Target, a DUF6129 domain-containing protein from Pseudomonadota: MIDSIRIDAARLEAIVHALLELPATLDDESVAGSMRSLFPDLRFTSCADDDIPARSKPVAEVGKAAASEAPLFRLYLIDASEHCLRLTNDPELACGIVLARCDED

Starting binder, a nanobody, with both chains numbered sequentially as shown: EVQLVESGGGLVQPGGSLRLSCAASGRISGILAMGWYRQAPGKGRELVAGIRALSGSTGYADSVKGRFTISRDNAKNTLYLQMNSLRPEDTAVYYCAFSALRYIGGILYEIDYWGQGTLVTVSS

Modelled complex:
Amino acid sequence: MIDSIRIDAARLEAIVHALLELPATLDDESVAGSMRSLFPDLRFTSCADDDIPARSKPVAEVGKAAASEAPLFRLYLIDASEHCLRLTNDPELACGIVLARCDED
Amino acid sequence: EVQLVESGGGLVQPGGSLRLSCAASGRISGILAMGWYRQAPGKGRELVAGIRALSGSTGYADSVKGRFTISRDNAKNTLYLQMNSLRPEDTAVYYCAFSALRYIGGILYEIDYWGQGTLVTVSS
Repeated sequence: MIDSIRIDAARLEAIVHALLELPATLDDESVAGSMRSLFPDLRFTSCADDDIPARSKPVAEVGKAAASEAPLFRLYLIDASEHCLRLTNDPELACGIVLARCDED
Repeated sequence: EVQLVESGGGLVQPGGSLRLSCAASGRISGILAMGWYRQAPGKGRELVAGIRALSGSTGYADSVKGRFTISRDNAKNTLYLQMNSLRPEDTAVYYCAFSALRYIGGILYEIDYWGQGTLVTVSS
């Protein structure tokens, strides 16, 4: 059994539930700060989704206002094993999440 | 395929009450939110009342506050709308909706489920 994965499917669902329960009026840093308080073993940072390189694959697309609308957030995995944060597509390396806000002009 | 089924609609006089129910035909995991929407003839669909699955927080449209109460039976994932002091302008088809998380191709998405609607007519 692989128990080294910090962000498995159940954990990601819990993260998304918590994210979407936060007040809609919070700015990005306050959202990231709240998520760090709720999941203190994980790293959280935020950016605009347009800043994410095309090679990075999201693990979640959530927060849409209606069925036909774009998501509010895309979530991406981050790795901090080399003394700086970098995006990863490898769940075994993941130690946190980028909360990438969509549809910002 | 899971379906939501509404019941409890009908014809009622102004000032009357109705209780709408919504049940899923199967299991829905990862529910985020549940709500009631309505659509009057010639108008768009509007949110009437919602409840968040994790916190239990409720929200209501201004036009129904104090008259309508959303609730759920946690054990059965059944959603209710108690409608009191009904007015002719409440006449509409009422829909229940659940929002849930689902993995598709390794990505977690928000998916909506909708009922077919139940007609509420408030008329003397």

No binding measurement stands behind anything below; the structures and the outcomes alike are computed predictions.

### Candidate 1: L108W

L108W, binder against the target: a large predicted regression from the current lead, which is still the starting design. Leu108 sits in CDR3, where its side chain rests against the target's Leu12, Glu13, Val16 and Ala60 while its backbone hydrogen-bonds with the backbones of Val59 and Glu61. With Trp108 the model no longer settles on a trustworthy arrangement. A likely reason is size: tryptophan is much bulkier than the leucine that fitted there.

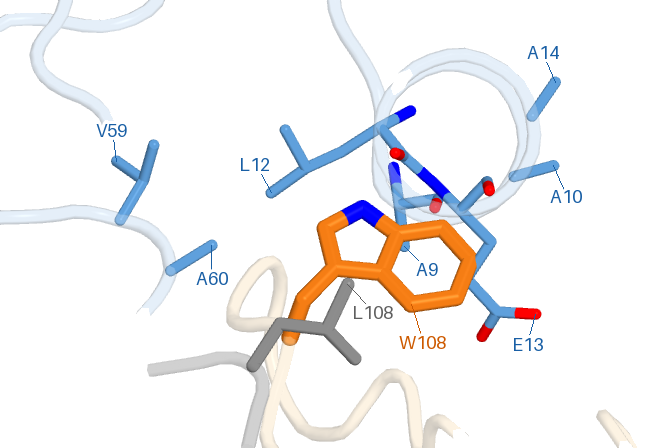
L108W, with the old side chain in gray, the new one in orange and target residues including Leu12, Glu13, Val59 and Ala60 in blue, the variant laid onto the earlier design's pose. In every panel, a dashed line is a polar contact in that particular model; the text goes by what most predictions agree on, which may be fewer bonds.

### Candidate 2: Y103H/I107F/E110W

The Y103H/I107F/E110W variant's affinity for the target is predicted to be far lower than that of the current lead. All three positions are in CDR3. In the lead, Tyr103 lies against the target's Ala9, Leu12 and Glu13 and its side chain hydrogen-bonds to the backbone of Ala9. Ile107 covers Ala60. Glu110 reaches the backbones of Gly63 and Lys64 with its side chain, and its own backbone also bonds to Lys64. None of these contacts can be read with confidence in the variant. Trp110 cannot carry glutamate's charge, which may matter beside Lys64, but the three changes came together and the loss cannot be assigned to one.

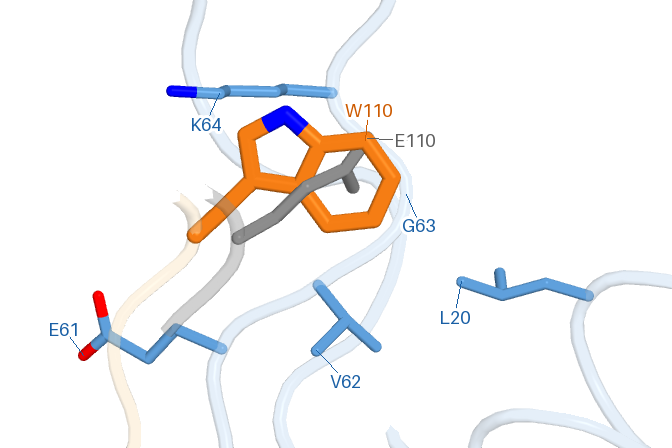
E110W beside the target's Leu20, Glu61, Val62, Gly63 and Lys64, the variant laid onto the earlier design's pose.

### Candidate 3: L108S

The binder is changed by L108S alone. What follows for binding is, by prediction, a large impairment. The lead's Leu108 offers a greasy side chain to the target's Leu12, Val16 and Ala60; Ser108 is small and polar, and the predicted complex loses its definition. The probable cause is that serine has too little nonpolar surface to replace leucine's.

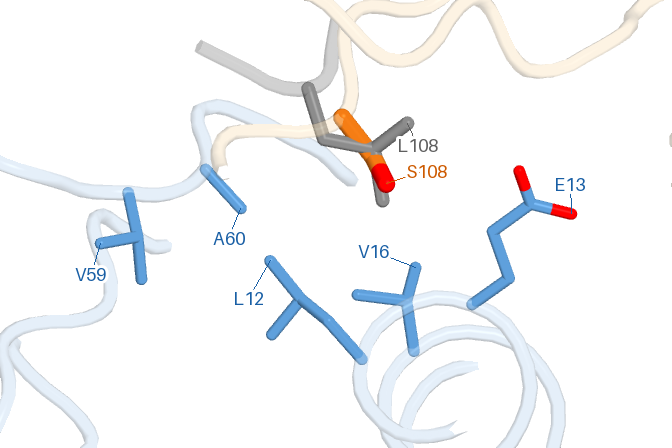
L108S near the target's Leu12, Glu13, Val16, Val59 and Ala60, the variant laid onto the earlier design's pose.

### Candidate 4: S55R/G105N/L108I

S55R/G105N/L108I, binder against the target: a predicted regression from the current lead, plain rather than large. Ser55, in CDR2, hydrogen-bonds to the target's Glu21. Gly105, in CDR3, has no steady contact. Leu108 holds its usual place against the helix and strand. The variant's pose is too uncertain to show what Arg55, Asn105 or Ile108 does. Isoleucine is as nonpolar as leucine but branches differently, which may matter in a close fit; with three changes at once, that stays a guess.

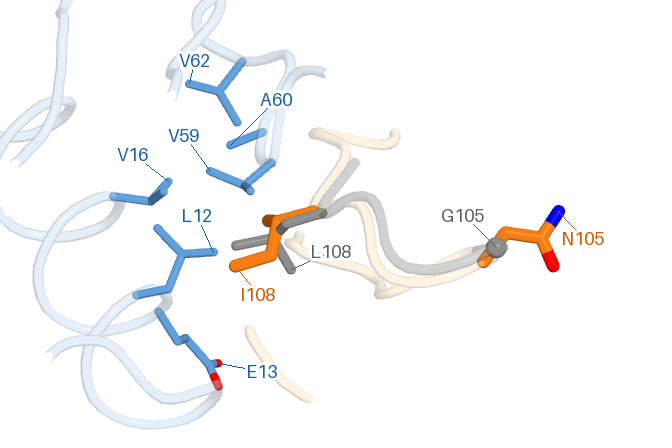
L108I and G105N, with the target's Leu12, Glu13, Val16, Val59, Ala60 and Val62.

### Candidate 5: G30V/I107E/L108I

The G30V/I107E/L108I variant's affinity for the target is predicted to be far lower than that of the current lead. Gly30, in CDR1, only grazes the target's His17, whereas Ile107 and Leu108 both line the CDR3 contact around Ala60. The model gives no dependable placement for the new residues. Glu107 puts a negative charge where a nonpolar side chain met Ala60, a plausible source of trouble, though the other two changes may contribute.

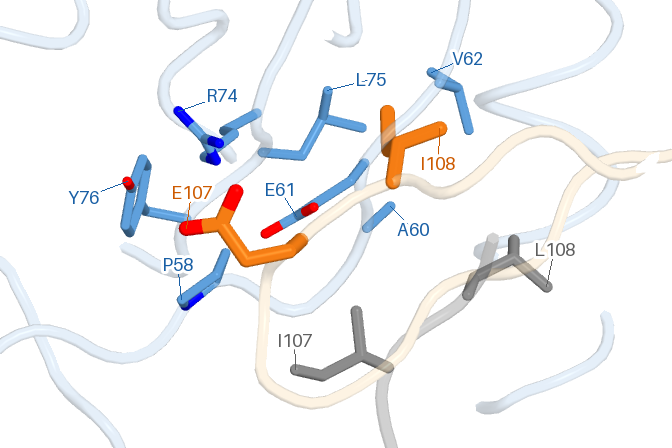
L108I and I107E near target residues including Pro58, Ala60, Glu61 and Val62, the variant laid onto the earlier design's pose.

### Candidate 6: G30S/S99R

The binder is changed by G30S/S99R. What follows for binding is a predicted enhancement, and both substitutions are carried forward in the new lead. Gly30 has no side chain to offer, but Ser30 hydrogen-bonds to the target's Glu13. Ser99, in CDR3, made no steady contact; Arg99 sends its side chain to the backbone of Lys64. Both new polar contacts plausibly help, but nothing here separates their shares.

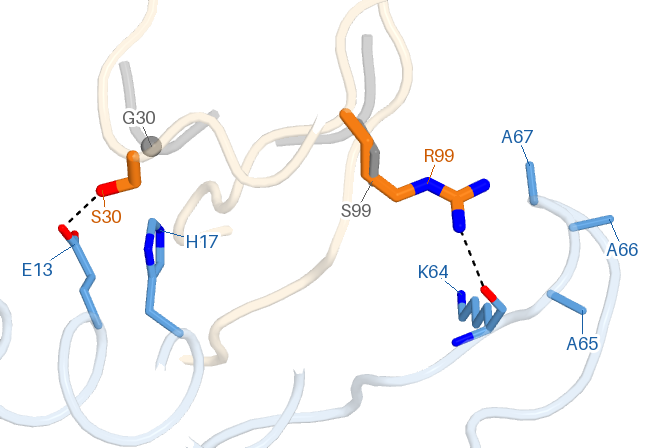
S99R and G30S, with the target's Glu13, His17, Lys64, Ala65, Ala66 and Ala67.

### Candidate 7: S30Y/L108Y

S30Y/L108Y, binder against the target: a large predicted regression from the current lead. The hydrogen bond from Ser30 to the target's Glu13 and the Leu108 contacts with Leu12, Glu13, Val16 and Ala60 are both put at risk, and the model cannot place either tyrosine reliably. Tyrosine is larger and more polar than leucine, so a poor fit at 108 is a reasonable suspicion, not an isolated cause.

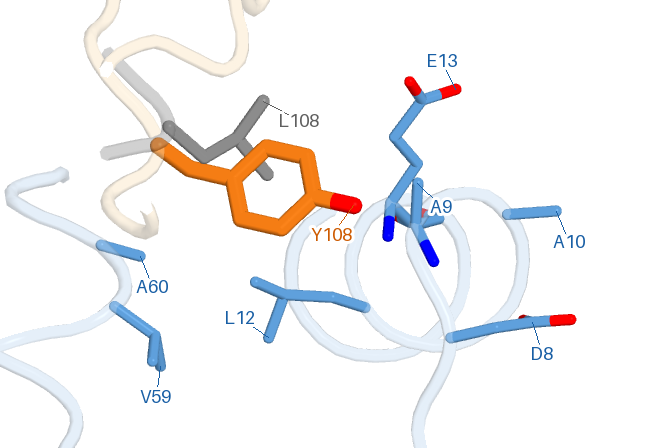
L108Y near target residues including Ala9, Leu12, Glu13, Val59 and Ala60, the variant laid onto the earlier design's pose.

### Candidate 8: Y103W/E110W

The Y103W/E110W variant's affinity for the target is predicted to be far lower than that of the current lead. Before the change, Tyr103 touches the target's Ala9, Leu12 and Glu13 and bonds to the backbone of Ala9. Glu110 now also touches Leu20 and Val62, while its side chain still reaches the backbones of Gly63 and Lys64. After it, neither tryptophan has a believable position. Both substitutions add bulk, which may be what the site resists; which one costs more is unknown.

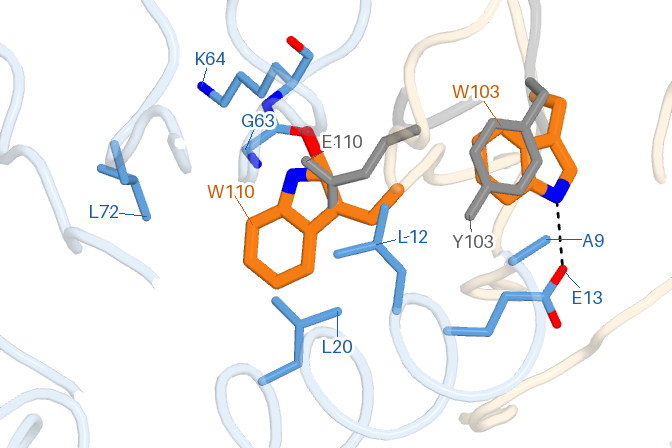
E110W and Y103W, with target residues including Ala9, Leu12, Glu13, Leu20, Gly63 and Lys64.

### Candidate 9: R52K

The binder is changed by R52K. What follows for binding is, by prediction, no clear net effect, and the lead keeps Arg52. This CDR2 arginine forms a salt bridge with the target's Glu21. Lys52 still lies against Glu21, although the modelled salt bridge is gone. Lysine keeps the positive charge, which probably explains why so little changes.

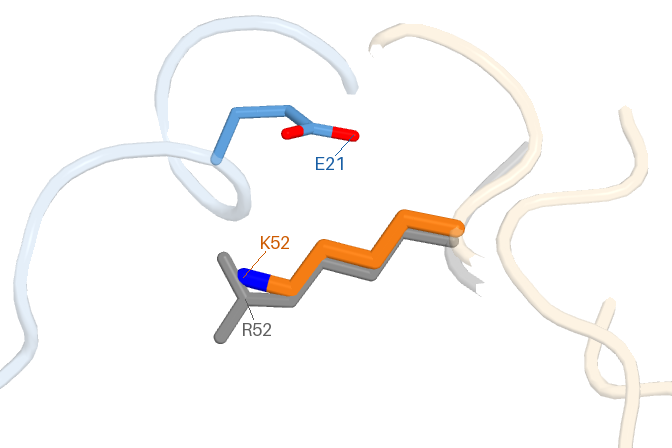
R52K beside the target's Glu21.

### Candidate 10: L101Y/L108R

L101Y/L108R, binder against the target: a large predicted regression from the current lead. Leu101, in CDR3, rests on the target's Glu13 and Val16, close to where Leu108 also meets Val16. With both leucines replaced, no reliable interface emerges. Arg108 would bring a charge among largely nonpolar neighbors, a likely handicap, but Tyr101 may share the blame.

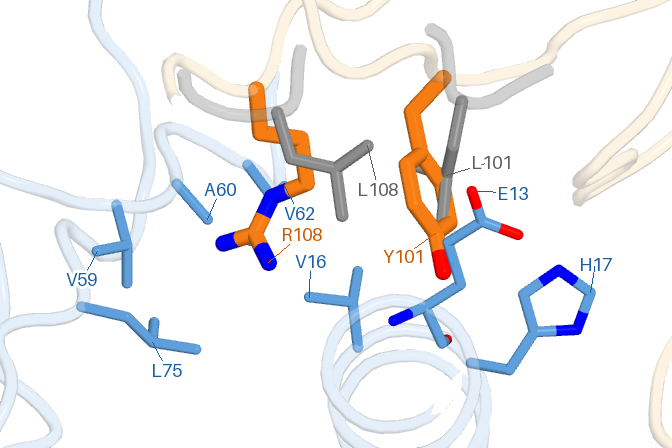
L108R and L101Y near target residues including Glu13, Val16, His17, Val59 and Ala60, the variant laid onto the earlier design's pose.

### Candidate 11: R99K/L101F/I107R

The R99K/L101F/I107R variant's affinity for the target is predicted to be far lower than that of the current lead. Three CDR3 contacts are disturbed: Arg99 with the backbone of Lys64, Leu101 with Glu13 and Val16, and Ile107 with Ala60. The variant's contacts cannot be trusted. Arg107 replaces a nonpolar side chain with a charged one, the most drastic change in character of the three, yet the result does not single it out.

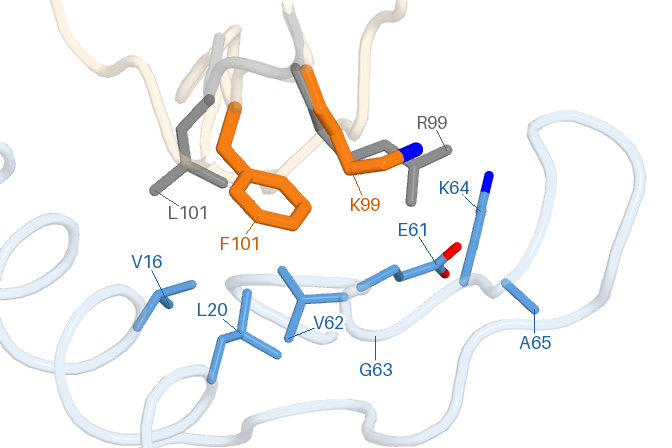
L101F and R99K near target residues including Val16, Leu20, Val62, Gly63 and Lys64, the variant laid onto the earlier design's pose.

### Candidate 12: L101Y/I107L

The binder is changed by L101Y/I107L. What follows for binding is, by prediction, a large impairment. Leu101 touches the target's Glu13 and Val16, and Ile107 touches Ala60; neither replacement is placed with confidence. Ile107 to leucine is a mild change in chemistry, so Tyr101, larger and more polar, is the easier suspect. The contacts alone do not settle it.

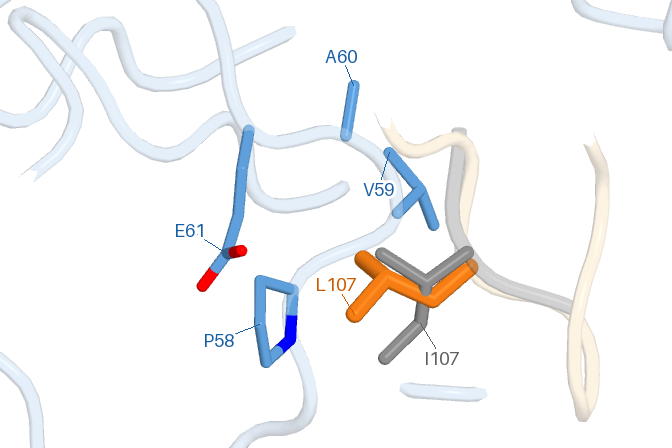
I107L, with the target's Pro58, Val59, Ala60 and Glu61.

### Candidate 13: Y103F/L108T/E110A

Y103F/L108T/E110A, binder against the target: a large predicted regression from the current lead. Phe103 lacks the hydroxyl of Tyr103, Thr108 has less nonpolar surface than Leu108, and Ala110 cannot make the side-chain hydrogen bonds that Glu110 makes to the backbones of the target's Gly63 and Lys64. The model finds no dependable arrangement for the trio. Lost polar and nonpolar contacts together could explain the fall, in proportions that remain unknown.

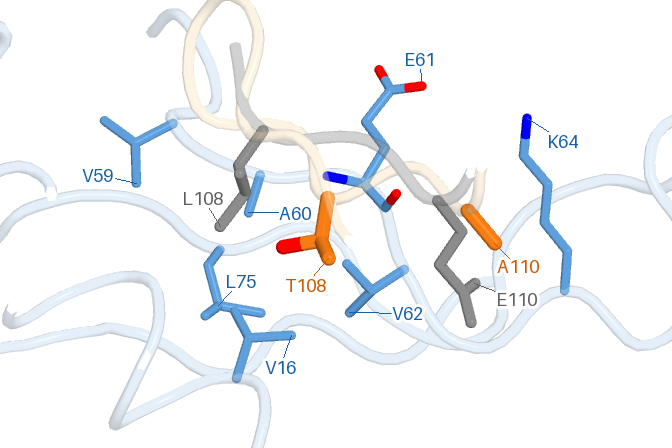
L108T and E110A near target residues including Val16, Val59, Ala60, Val62 and Lys64, the variant laid onto the earlier design's pose.

### Candidate 14: S30V/Y109E

The S30V/Y109E variant's affinity for the target is predicted to be lower than that of the current lead. Val30 touches the target's Glu13 but gives up serine's hydrogen bond. Tyr109, in CDR3, lay against Glu61; Glu109 forms a salt bridge with Lys64 but also sits near Glu61. Elsewhere, Tyr103 loses its contact with Glu13 and Glu110 its contact with Val62. Repulsion between Glu109 and Glu61 probably offsets some of the gain at Lys64, though Val30 may also contribute.

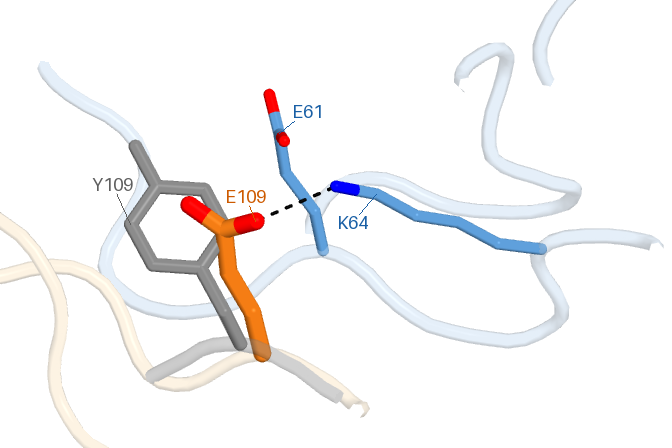
Y109E between the target's Glu61 and Lys64.

### Candidate 15: L32A

The binder is changed by L32A. What follows for binding is a predicted enhancement, and Ala32 joins Ser30 and Arg99 in the new lead. Leu32, in CDR1, rested on the target's His17 and Leu20; Ala32 makes only light contact there and with Glu21. Around it, Ser30 gains a hydrogen bond to His17, and the backbone of Leu54 gains one to Glu21. Arg52 trades its salt bridge with Glu21 for a bond to that residue's backbone. The smaller side chain may let its neighbors settle better.

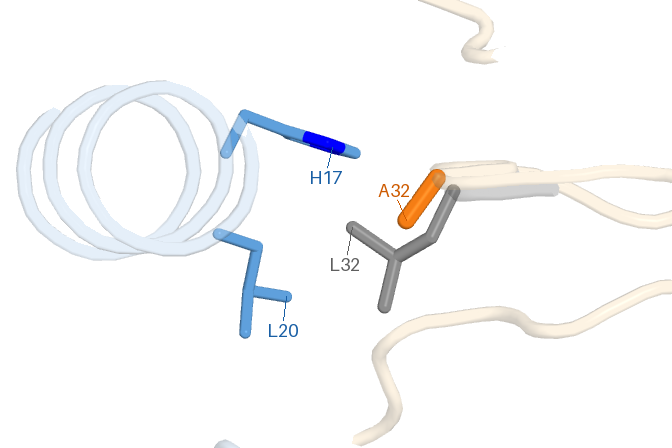
L32A, with the target's His17 and Leu20.

### Candidate 16: R52K/Y109R/E110T

R52K/Y109R/E110T, binder against the target: a predicted improvement on the current lead, and all three substitutions are carried forward. Lys52 touches Glu21 and reaches the backbones of the target's Glu21 and Leu22. Arg109 forms a salt bridge with Glu61, where Tyr109 made only side-chain contact. Thr110 gives up Glu110's contacts with Leu20 and Lys64, but keeps Val62 and the backbone of Gly63 and adds backbone pairing with Glu61. The opposite charges of Arg109 and Glu61 offer a sensible partial reason; the gain belongs to the set.

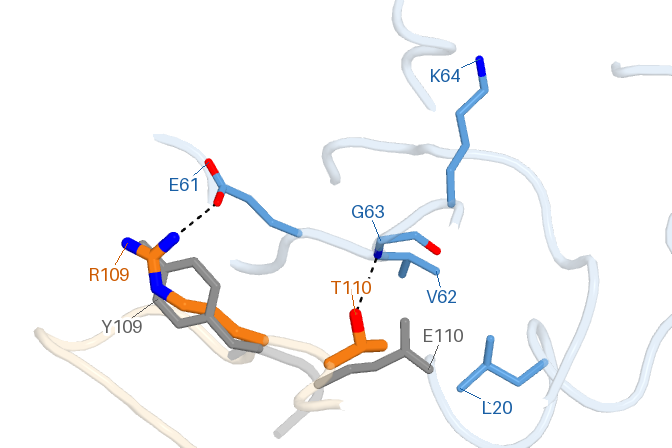
E110T and Y109R, with the target's Leu20, Glu61, Val62, Gly63 and Lys64.

### Candidate 17: S30R/A33L/S55Y

The S30R/A33L/S55Y variant's affinity for the target is predicted to be lower than that of the current lead. Arg30 gains a salt bridge with the target's Glu13 but loses serine's hydrogen bond to His17. Leu33, also in CDR1, merely grazes Leu20, where Ala33 had no steady contact. Tyr55 loses Ser55's hydrogen bond to Glu21, and Tyr103 no longer touches Leu12. The new salt bridge apparently does not repay these losses, but the individual effects are tangled.

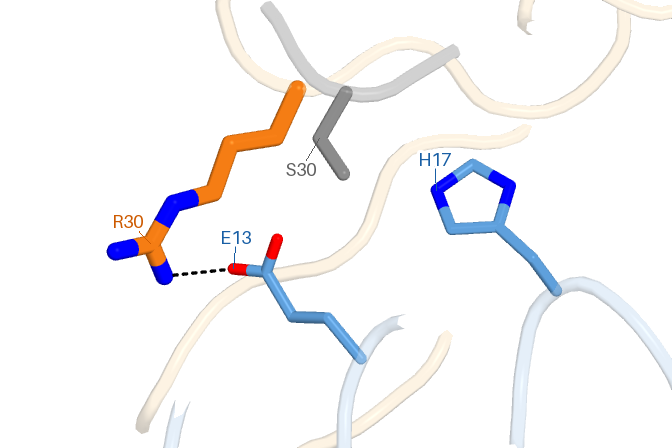
S30R, with the target's Glu13 and His17.

### Candidate 18: R102E

The binder is changed by R102E. What follows for binding is, by prediction, no clear net effect, and the lead keeps Arg102. This CDR3 residue has no steady target contact before or after the change, which fits the small response even to a reversed charge. Tyr103 does lose its contact with the target's Glu13, with no evident penalty.

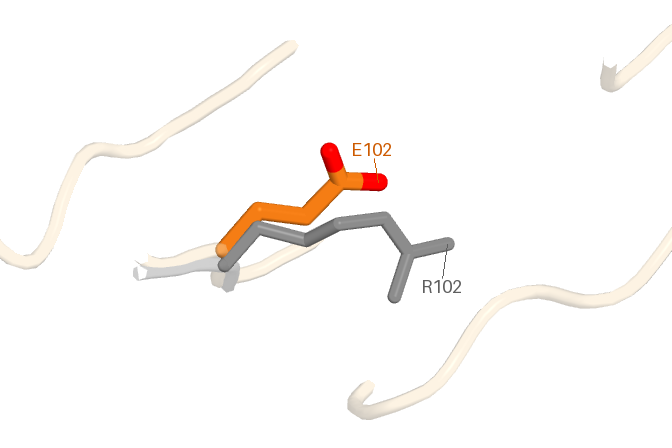
R102E, with no target residue close enough to be drawn.

### Candidate 19: A32V

A32V, binder against the target: a predicted regression from the current lead. Val32 makes fuller contact with the target's His17 and Leu20 than Ala32 does. In exchange, Ser30 loses its hydrogen bond to His17, and Leu101 loses its contact with the same residue. The added bulk probably disturbs these neighbors, so more contact at 32 does not mean a better interface.

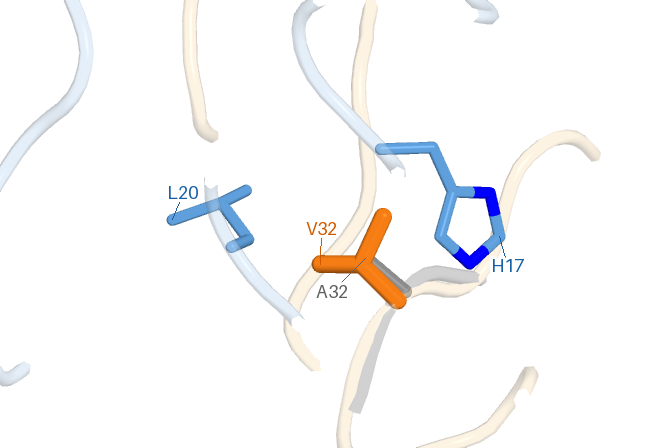
A32V, with the target's His17 and Leu20.

### The best design

The overall best is candidate 16, which differs from the starting binder by G30S, L32A, R52K, S99R, Y109R and E110T. Its predicted advantage over the start is large, and its modelled interface is confident.

Best design: EVQLVESGGGLVQPGGSLRLSCAASGRISSIAAMGWYRQAPGKGRELVAGIKALSGSTGYADSVKGRFTISRDNAKNTLYLQMNSLRPEDTAVYYCAFRALRYIGGILRTIDYWGQGTLVTVSS

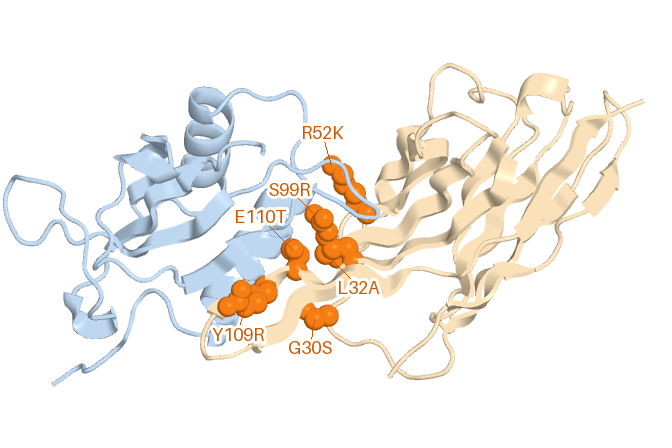
The whole final complex, with the target in pale blue, the binder in pale orange and the side chains that differ from the start as orange spheres.

### What this target wants from a binder

The predictions favor a nonpolar CDR3 core. Leu108 is its clearest anchor, set against the target's Leu12, Val16 and Ala60: tryptophan and serine each fail there alone, and isoleucine, tyrosine, arginine and threonine appear only in combinations that fall. Keeping Leu101, Tyr103 and Ile107 is also favored, more tentatively, because every replacement tried at those positions came with other changes.

Around that core, the predictions favor polar and charged side chains matched to their partners. Position 52 wants a positive charge facing Glu21, and lysine or arginine will serve. Arginine at 109 suits Glu61, while glutamate there places like charges together; both were tested only in company. Arginine at 99 and threonine at 110 belong to successful sets, without proof of their separate worth. Tryptophan or alanine at 110 appears only in failures.

In CDR1, position 32 should stay small: alanine is favored over both leucine and valine. Serine at 30 and at 55 makes useful-looking hydrogen bonds, and the larger replacements tried at each occur only in weaker combinations. Position 102 seems tolerant, having no steady contact to lose.

Above all, avoid bulk or charge in the nonpolar core, and do not judge a substitution by its own new contact alone. At this site, a residue that touches more can still cost its neighbors their hold.